# Designing a minibinder against a YfiR family protein

Our target is a YfiR family protein from Sphaerotilaceae.

Target sequence: MSAWLRLILFSTLLWGGDRVWAQAVPEYTMKATYLYNFMVFAQWPAPEPGEPLNLCVLGSDPFGSALDGLQGKPVNGRRLQVQRLRGYAGVRRCHLLFIAEGEIPNLSLIHSALGEAPVLTVADTPAPGLGIVLAVEGKRLVFDVSLSRVKRSGVELSSKVLQLARSTQ

Starting binder sequence: MSKEERMKEIVKELIKILEEIGEDDDDVEGAIQLLEMYLKLPTLGNAQFAIDYMEPKFKDPRIQELLKEFKKLYEELEEEE

Structure prediction before any mutation:
């Protein structure tokens, strides 16, 4: 009888993985929503009508399926295209570049590869030289904008999105 | 009342019901934040995010009835685009 009770207790502990699974999806679903809105409310110089808007992820993709739902979505008469980059080739073609945590130590190399290309850089790990940094405050997603970095990139963010920022500097 | 105005009214009612259910549930808090995003930036994309997140997660009949109306309005507006 005691052996069966111990097996039941171990069984219920192993099933706790479902709770971890459920918590992971909401955070990156929210982050994907913010990336989409940044692209809807941004303007790039030298408009290219009919060309896709490239949402790029550099490094290990933390979004998974949360970004797949954005593929082909309309953005102001253009279509969003998700691109998962393994290296720095192609970063200049991005309109928004999400820099995964593992790539943050390589920011100087990433900035060198970007050069003067008008790319909005976004991360969820704070570091100097990023346009937008996503953060979690309690259970809510917030973001900070570096106005000087965004302006230097040549990308313009609408006041509608800037008003939602936790901070702008 | 326009479709967009009715959609905002539905979102406000959904937030009210979710607050009654309680904020200790991560799904409830995620839903509230997506609905609040729609109120601040009422785009069809943000409407779709709220629908896709909430439909499989909330079985409360009040929520399901409101989501059904919200989704119908969303689909009508999407077809106009």
């Amino acid at each position: 009888m005691s052996a069966w009770l111990r097996l039941i207790l171990f069984s219920t502990l192993l099933w706790g993985g479902d709770r971890v699974w459920a918590q992971a999806v909401p955070e990156y679903t929210m982050k994907a929503t913010y990336l989409y809105n940044f692209m809807v409310f941004a303007q790039w110089p030298a408009p290219e009508p009919g060309e896709p808007l490239n949402l790029c992820v550099l490094g290990s993709d933390p979004f998974g399926s949360a970004l797949d739902g954005l593929q082909g979505k309309p953005v102001n008469g253009r279509r969003l295209q998700v691109q998962r980059l393994r290296g720095y080739a192609g970063v200049r073609r991005c309109h928004l570049l999400f820099i995964a945590e593992g790539e943050i130590p390589n920011l100087s190399l990433i900035h060198s590869a970007l050069g003067e290309a008008p790319v909005l850089t976004v991360a969820d790990t704070p570091a100097p030289g990023l346009g937008i940094v996503l953060a979690v405050e309690g259970k809510r997603l917030v973001f900070d904008v570096s106005l000087s970095r965004v302006k230097r990139s040549g990308v313009e963010l609408s006041s509608k999105v800037l008003q939602l920022a936790r901070s702008t500097q | 009342m326009s479709k967009e105005e009715r959609m905002k009214e539905i979102v406000k009612e959904l937030i009210k019901i979710l607050e009654e259910i309680g904020e200790d549930d991560d799904d409830v808090e995620g839903a509230i934040q997506l609905l609040e995003m729609y109120l601040k930036l009422p785009t069809l994309g943000n409407a779709q995010f709220a629908i896709d997140y909430m439909e499989p997660k909330f079985k409360d009949p009040r929520i399901q009835e409101l989501l059904k109306e919200f989704k119908k309005l969303y689909e009508e507006l999407e077809e106009e685009e």

Nothing here is measured: every structure and every effect on binding is a computed prediction.

Design 1. Swap in tyrosine in place of the binder's Leu34, and it is predicted to bind much like the starting design, our template. Both side chains rest against the target's Met30 and Thr33, so the larger ring finds no new partner. Despite added contacts from the binder's Gln33 and Met37, we keep the leucine.

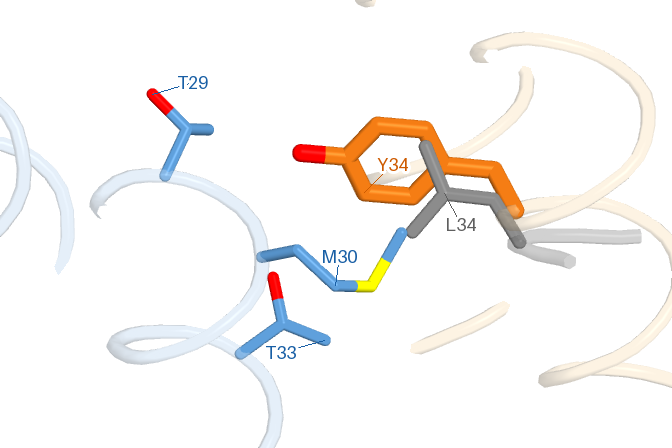
Tyrosine (orange) in place of Leu34 (gray), with target Thr29, Met30 and Thr33 in blue. Each close-up shows one of several predicted models, with close polar atoms joined by dashes; the discussion ignores those that don't recur across predictions.

Design 2. The variant with lysine in place of Leu41 and phenylalanine in place of Gln48 is predicted to bind less avidly than the template. Leu41 lies against the target's Asn37, Phe41 and Leu164, while Gln48 hydrogen-bonds to its Lys73. The variant cannot be placed reliably. A charge may suit that largely greasy patch poorly, but this pair cannot separate the two changes.

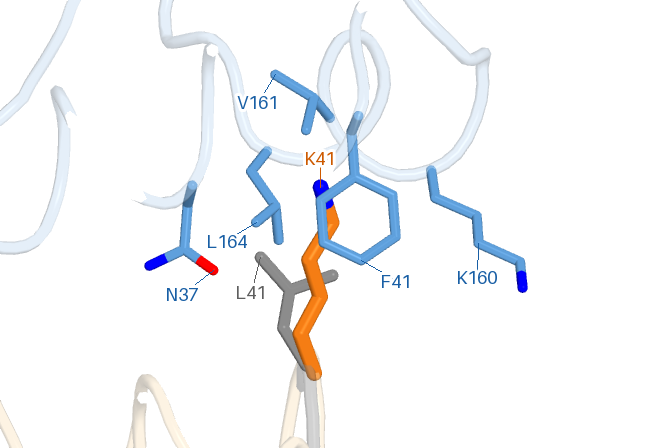
Lysine in place of Leu41, overlaid on the template's pose, near target Asn37, Phe41 and Leu164.

Design 3. With asparagine in place of Glu29 and serine in place of Asn46, the predicted interaction is undermined. Glu29 forms a salt bridge with target Lys139, and Asn46 a hydrogen bond with target Asn37. Removing the charge and shortening the amide could cost both, although the new arrangement is too uncertain to tell.

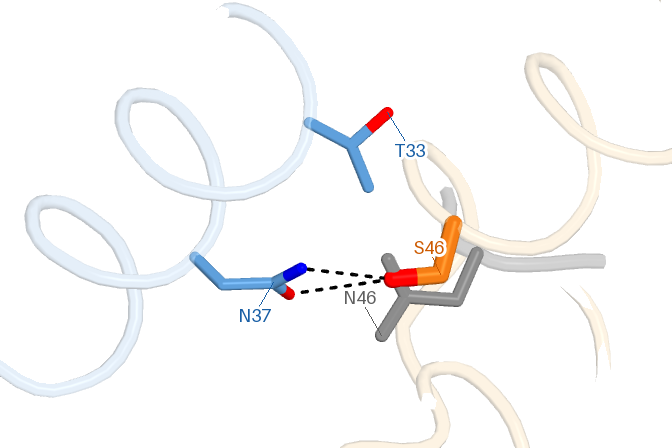
Serine in place of Asn46, with target Thr33 and Asn37.

Design 4. Swap in asparagine in place of Thr43, and we get a stronger predicted binder. This loop position trades packing against target Phe41 for a hydrogen bond to target Asn37, a natural pairing of amides. Elsewhere, the binder's Asp26 meets target Ala24, and its Lys40 no longer sits near the like charge of target Arg140. Any of these may help, and this becomes the template.

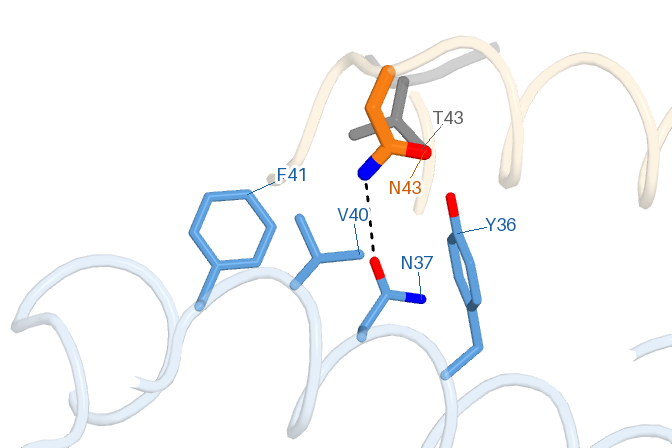
Asparagine in place of Thr43, with target Tyr36, Asn37, Val40 and Phe41.

Design 5. The variant with threonine in place of Met37 is expected to bind far less avidly. From the binder's second helix, methionine reaches the target's Thr33 and Tyr34; with threonine, no dependable binding position emerges. A short, polar side chain probably cannot cover that surface.

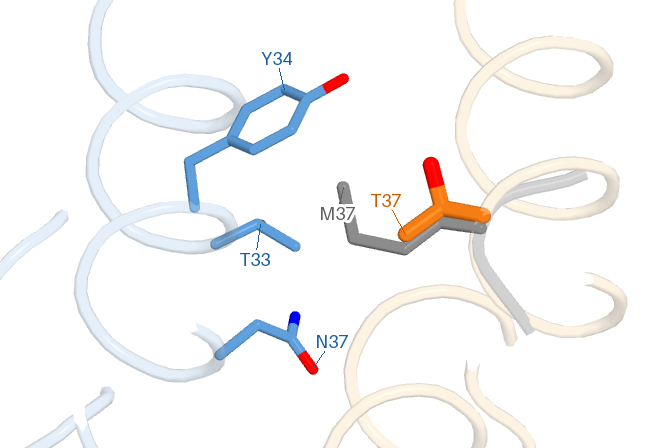
Threonine in place of Met37, overlaid on the template's pose, near target Thr33, Tyr34 and Asn37.

Design 6. With glutamate in place of Gln33 and serine in place of Asn43, the modelled interaction is weakened. Gln33 normally nestles against the target's Met30 and Arg140 and hydrogen-bonds to its Leu141 backbone. Now the binder sits differently: glutamate only grazes target Phe41 and Lys160, while serine brushes target Thr33 and makes no bond to Asn37. Either change could be responsible.

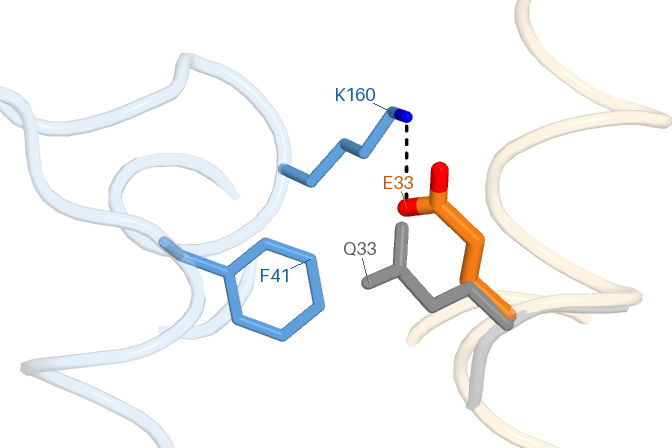
Glutamate in place of Gln33, with the template overlaid on the new pose, near target Phe41 and Lys160.

Design 7. Swap in tyrosines in place of both Gln33 and Leu41, and predicted binding ends up far weaker. The glutamine's backbone hydrogen bond is at stake, as is the leucine's fit against target Asn37, Phe41, Lys160 and Leu164. Bulky rings may crowd these sites, but we have no trustworthy complex to confirm that.

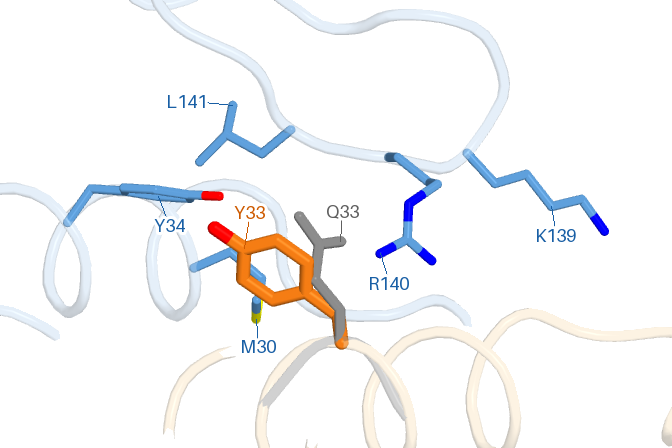
Tyrosine in place of Gln33, overlaid on the template's pose, near target Met30, Arg140 and Leu141.

Design 8. The variant with phenylalanine in place of Gln48 is predicted to bind about as well as the template, which stays. A hydrogen bond to target Lys73 gives way to packing against Gly69 and Lys73, while the binder's Phe49 and Asp26 lose touch with target Lys73 and Ala24, respectively. That bond seems dispensable, which casts suspicion on the lysine in design 2.

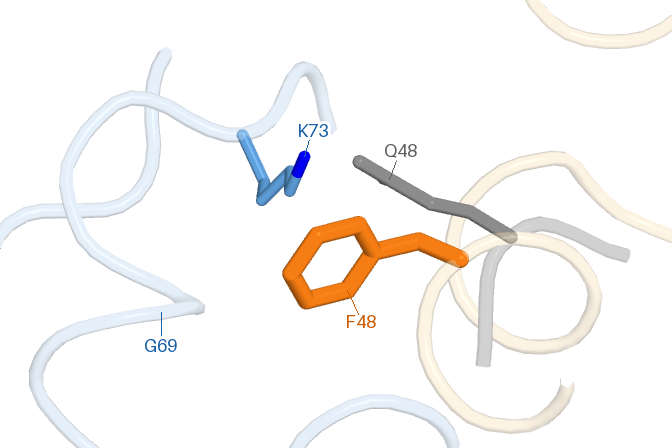
Phenylalanine in place of Gln48, with target Gly69 and Lys73.

Design 9. With valine in place of Gln33 and threonine in place of Asn43, the predicted interaction is badly undermined, and the binder finds no convincing seat. Valine's side chain cannot hydrogen-bond to the target's Leu141 backbone, and threonine undoes the change that reached target Asn37. Both plausibly contribute.

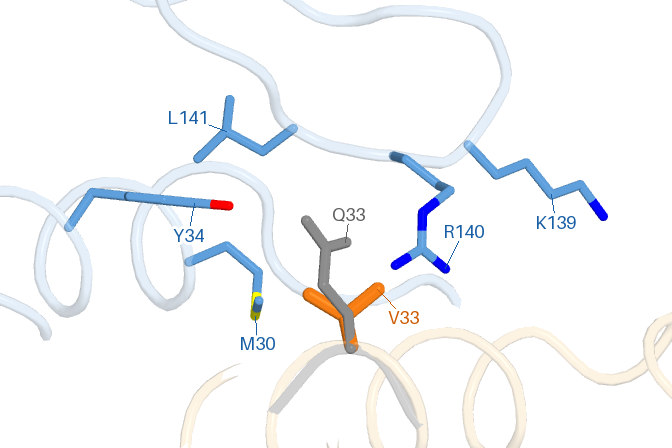
Valine in place of Gln33, overlaid on the template's pose, near target Met30, Arg140 and Leu141.

Design 10. Swap in tyrosine in place of Leu34 and glutamate in place of Asp52, and we have a far stronger predicted binder, our new template. Tyrosine keeps target Met30 and exchanges Thr33 for Val25, which the binder's Tyr53 also meets. Binder Glu29 gains a salt bridge to target Lys139, though Gln33 leaves target Arg140. Neither acid at position 52 holds a lasting contact. Since tyrosine alone makes little difference in design 1, the glutamate or the combination, perhaps including Asn43, seems to matter.

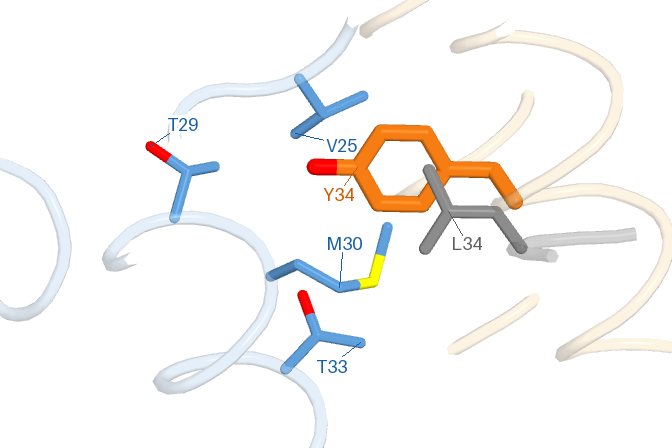
Tyrosine in place of Leu34, with target Val25, Thr29, Met30 and Thr33.

Design 11. The variant with phenylalanine in place of Tyr53 is expected to bind less avidly. This ring in the third helix still touches target Val25 and even adds Ala24. The missing hydroxyl apparently matters, but the contacts do not show why.

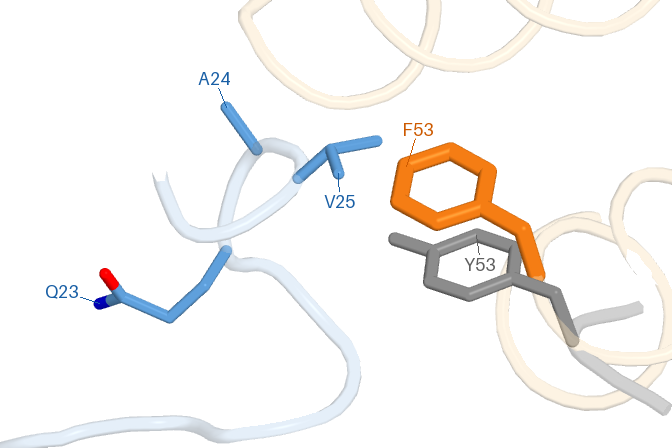
Phenylalanine in place of Tyr53, with target Gln23, Ala24 and Val25.

Design 12. With leucine in place of Glu52, the computed interaction is severely weakened. Neither residue steadily touches the target, yet the binder shifts: its Asp26, Gln33 and Tyr34 lose target Ala24, Met30 and Val25, respectively. The effect looks indirect, perhaps working through overall charge or the way the helices sit.

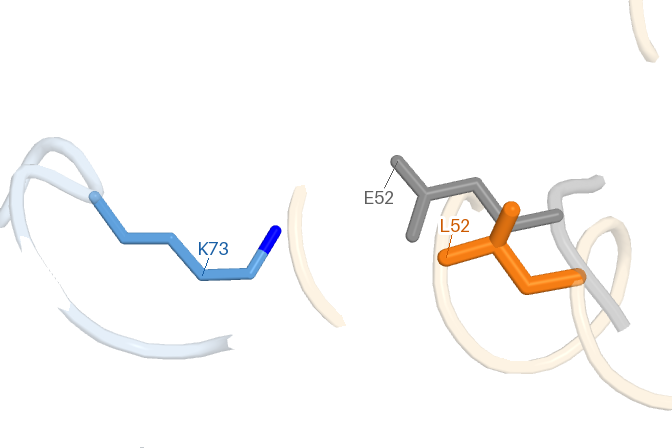
Leucine in place of Glu52, with target Lys73.

Design 13. Swap in leucine in place of Asp24 and serine in place of Phe49, and the binder is expected to end up weaker. Loop position 24 has no regular target partner either way. Phe49, however, spreads across target Thr33, Tyr36, Leu70 and Lys73, whereas serine hardly reaches Lys73. Binder Gln33 also loses target Met30. Losing the ring is the likelier cause, apparently outweighing a new hydrogen bond from the binder's Gly45 backbone to Lys73.

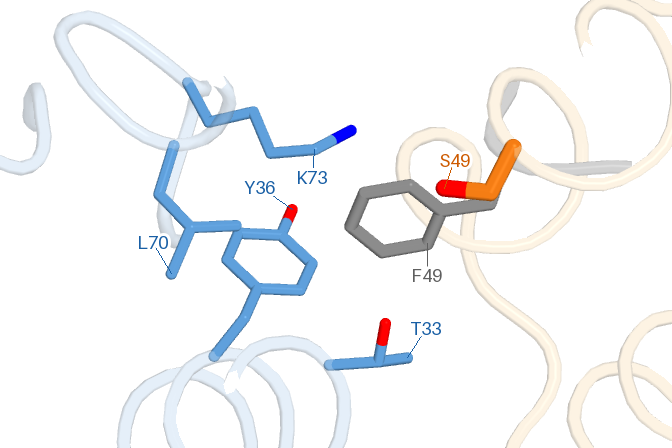
Serine in place of Phe49, with target Thr33, Tyr36, Leu70 and Lys73.

Design 14. The variant with leucine in place of Gln33 and threonine in place of Asn46 is predicted to bind far less avidly. The binder adopts another orientation, moving position 33 from target Met30 to Phe41 and Lys160. Threonine merely skims target Thr33, without the hydrogen bond to Asn37. One or both original amides may help align the binder.

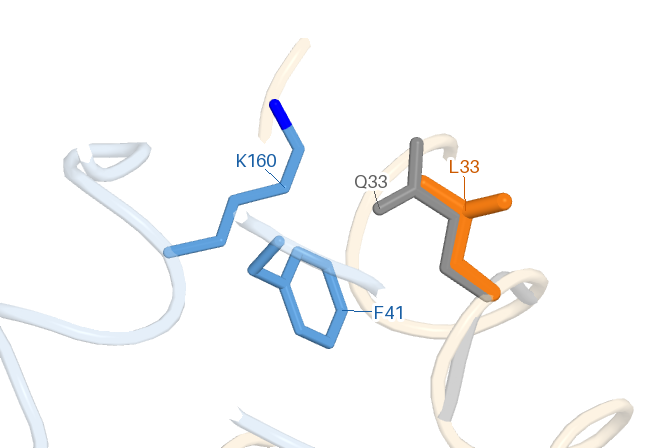
Leucine in place of Gln33, with the template overlaid on the new pose, near target Phe41 and Lys160.

Design 15. With arginine in place of Glu29 and isoleucine in place of Met37, the predicted interaction is essentially undisturbed, and the template stays. Arginine gives up the salt bridge to target Lys139 and scarcely meets Ala24, while isoleucine rests on target Met30 instead of Thr33 and Tyr34. Unless the changes offset each other, that bridge is expendable and position 37 accepts another sizeable hydrophobic residue.

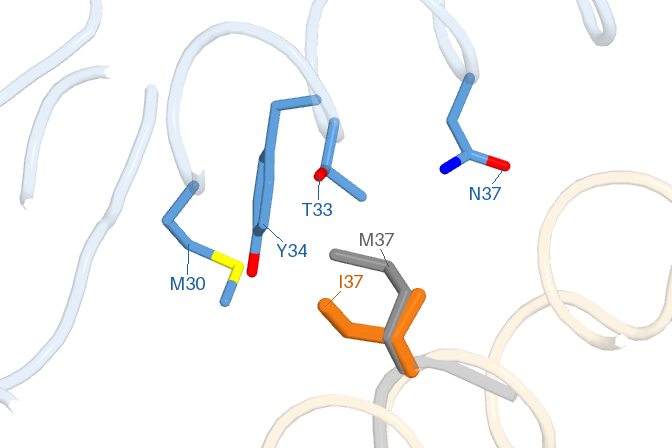
Isoleucine in place of Met37, with target Met30, Thr33, Tyr34 and Asn37.

Design 16. Swap in valine in place of Asn43 and glycine in place of Gln48, and predicted binding ends up stronger, so both enter the template. Valine trades the hydrogen bond to target Asn37 for nonpolar contact with Phe41, and glycine drops the bond to target Lys73. Valine may suit that aromatic ring better than the original, more polar threonine, but neither change is tested alone.

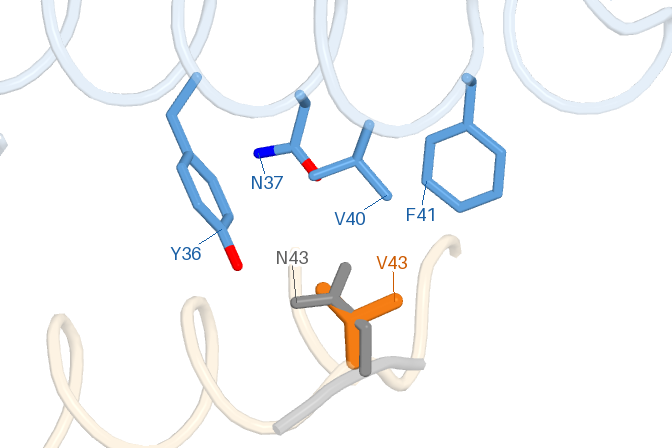
Valine in place of Asn43, with target Tyr36, Asn37, Val40 and Phe41.

Design 17. The variant with arginine in place of Lys40 and tyrosine in place of Phe49 is expected to bind far less avidly than the template. Arginine touches target Leu164 just as lysine does. Tyrosine keeps target Thr33 and Tyr36 but loses Leu70 and Lys73, suggesting that its hydroxyl fits poorly there, although arginine may share the blame.

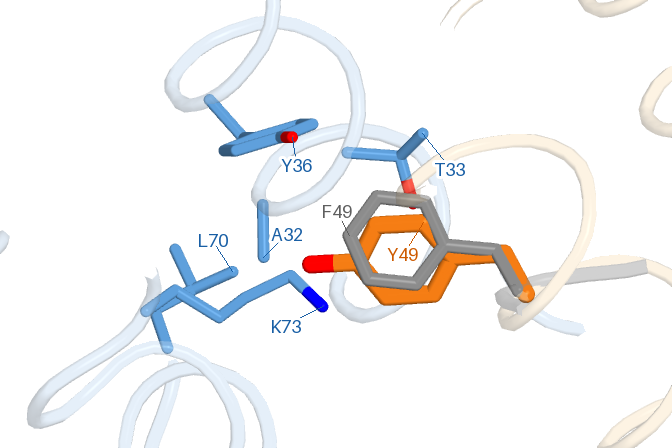
Tyrosine in place of Phe49, with target Thr33, Tyr36, Leu70 and Lys73.

The best overall is therefore design 16, which carries Tyr34, Val43, Gly48 and Glu52. Its interface is modelled with confidence, and it is predicted to bind far better than the starting design.

Final binder sequence: MSKEERMKEIVKELIKILEEIGEDDDDVEGAIQYLEMYLKLPVLGNAGFAIEYMEPKFKDPRIQELLKEFKKLYEELEEEE

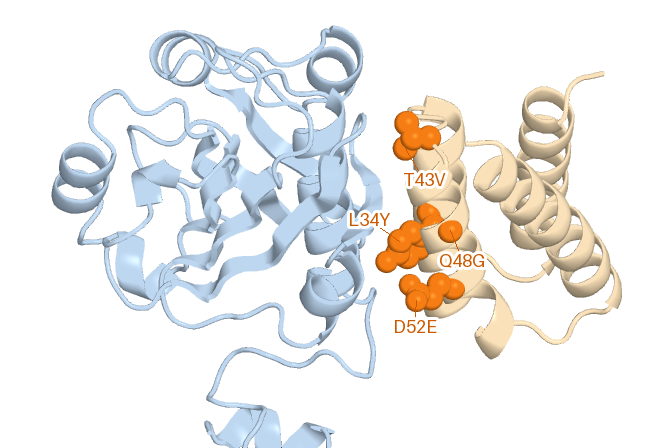
The final complex, with the target pale blue, the binder pale orange and side chains that differ from the start as orange spheres.

So what does this target want? The predictions favor hydrophobic cover for its helices. In the final model, binder Phe49 lies against target Thr33, Tyr36, Leu70 and Lys73, and binder Met37 against target Tyr34. The binder's Leu41 and Val43 share target Phe41, with Leu41 also reaching Leu164. Its Tyr34 covers target Met30 and Thr33, and its Tyr53 meets target Pro26.

Among the binder's polar residues, the predictions favor keeping Gln33, which now hydrogen-bonds to the target's Lys139 backbone, and Asn46, which bonds to target Asn37, though both are only ever changed alongside another residue. Binder Asp26 and Glu36 form salt bridges with target Lys139 and Arg140, but their worth is untested. Position 48 appears tolerant, while glutamate at 52 is favored alongside Tyr34 despite having no steady partner.

The predictions argue against threonine at binder position 37, leucine at 52 and removing the hydroxyl of Tyr53. More tentatively, since the evidence comes from paired changes, they favor keeping charge and extra bulk away from position 41, and keeping a plain phenyl ring at 49.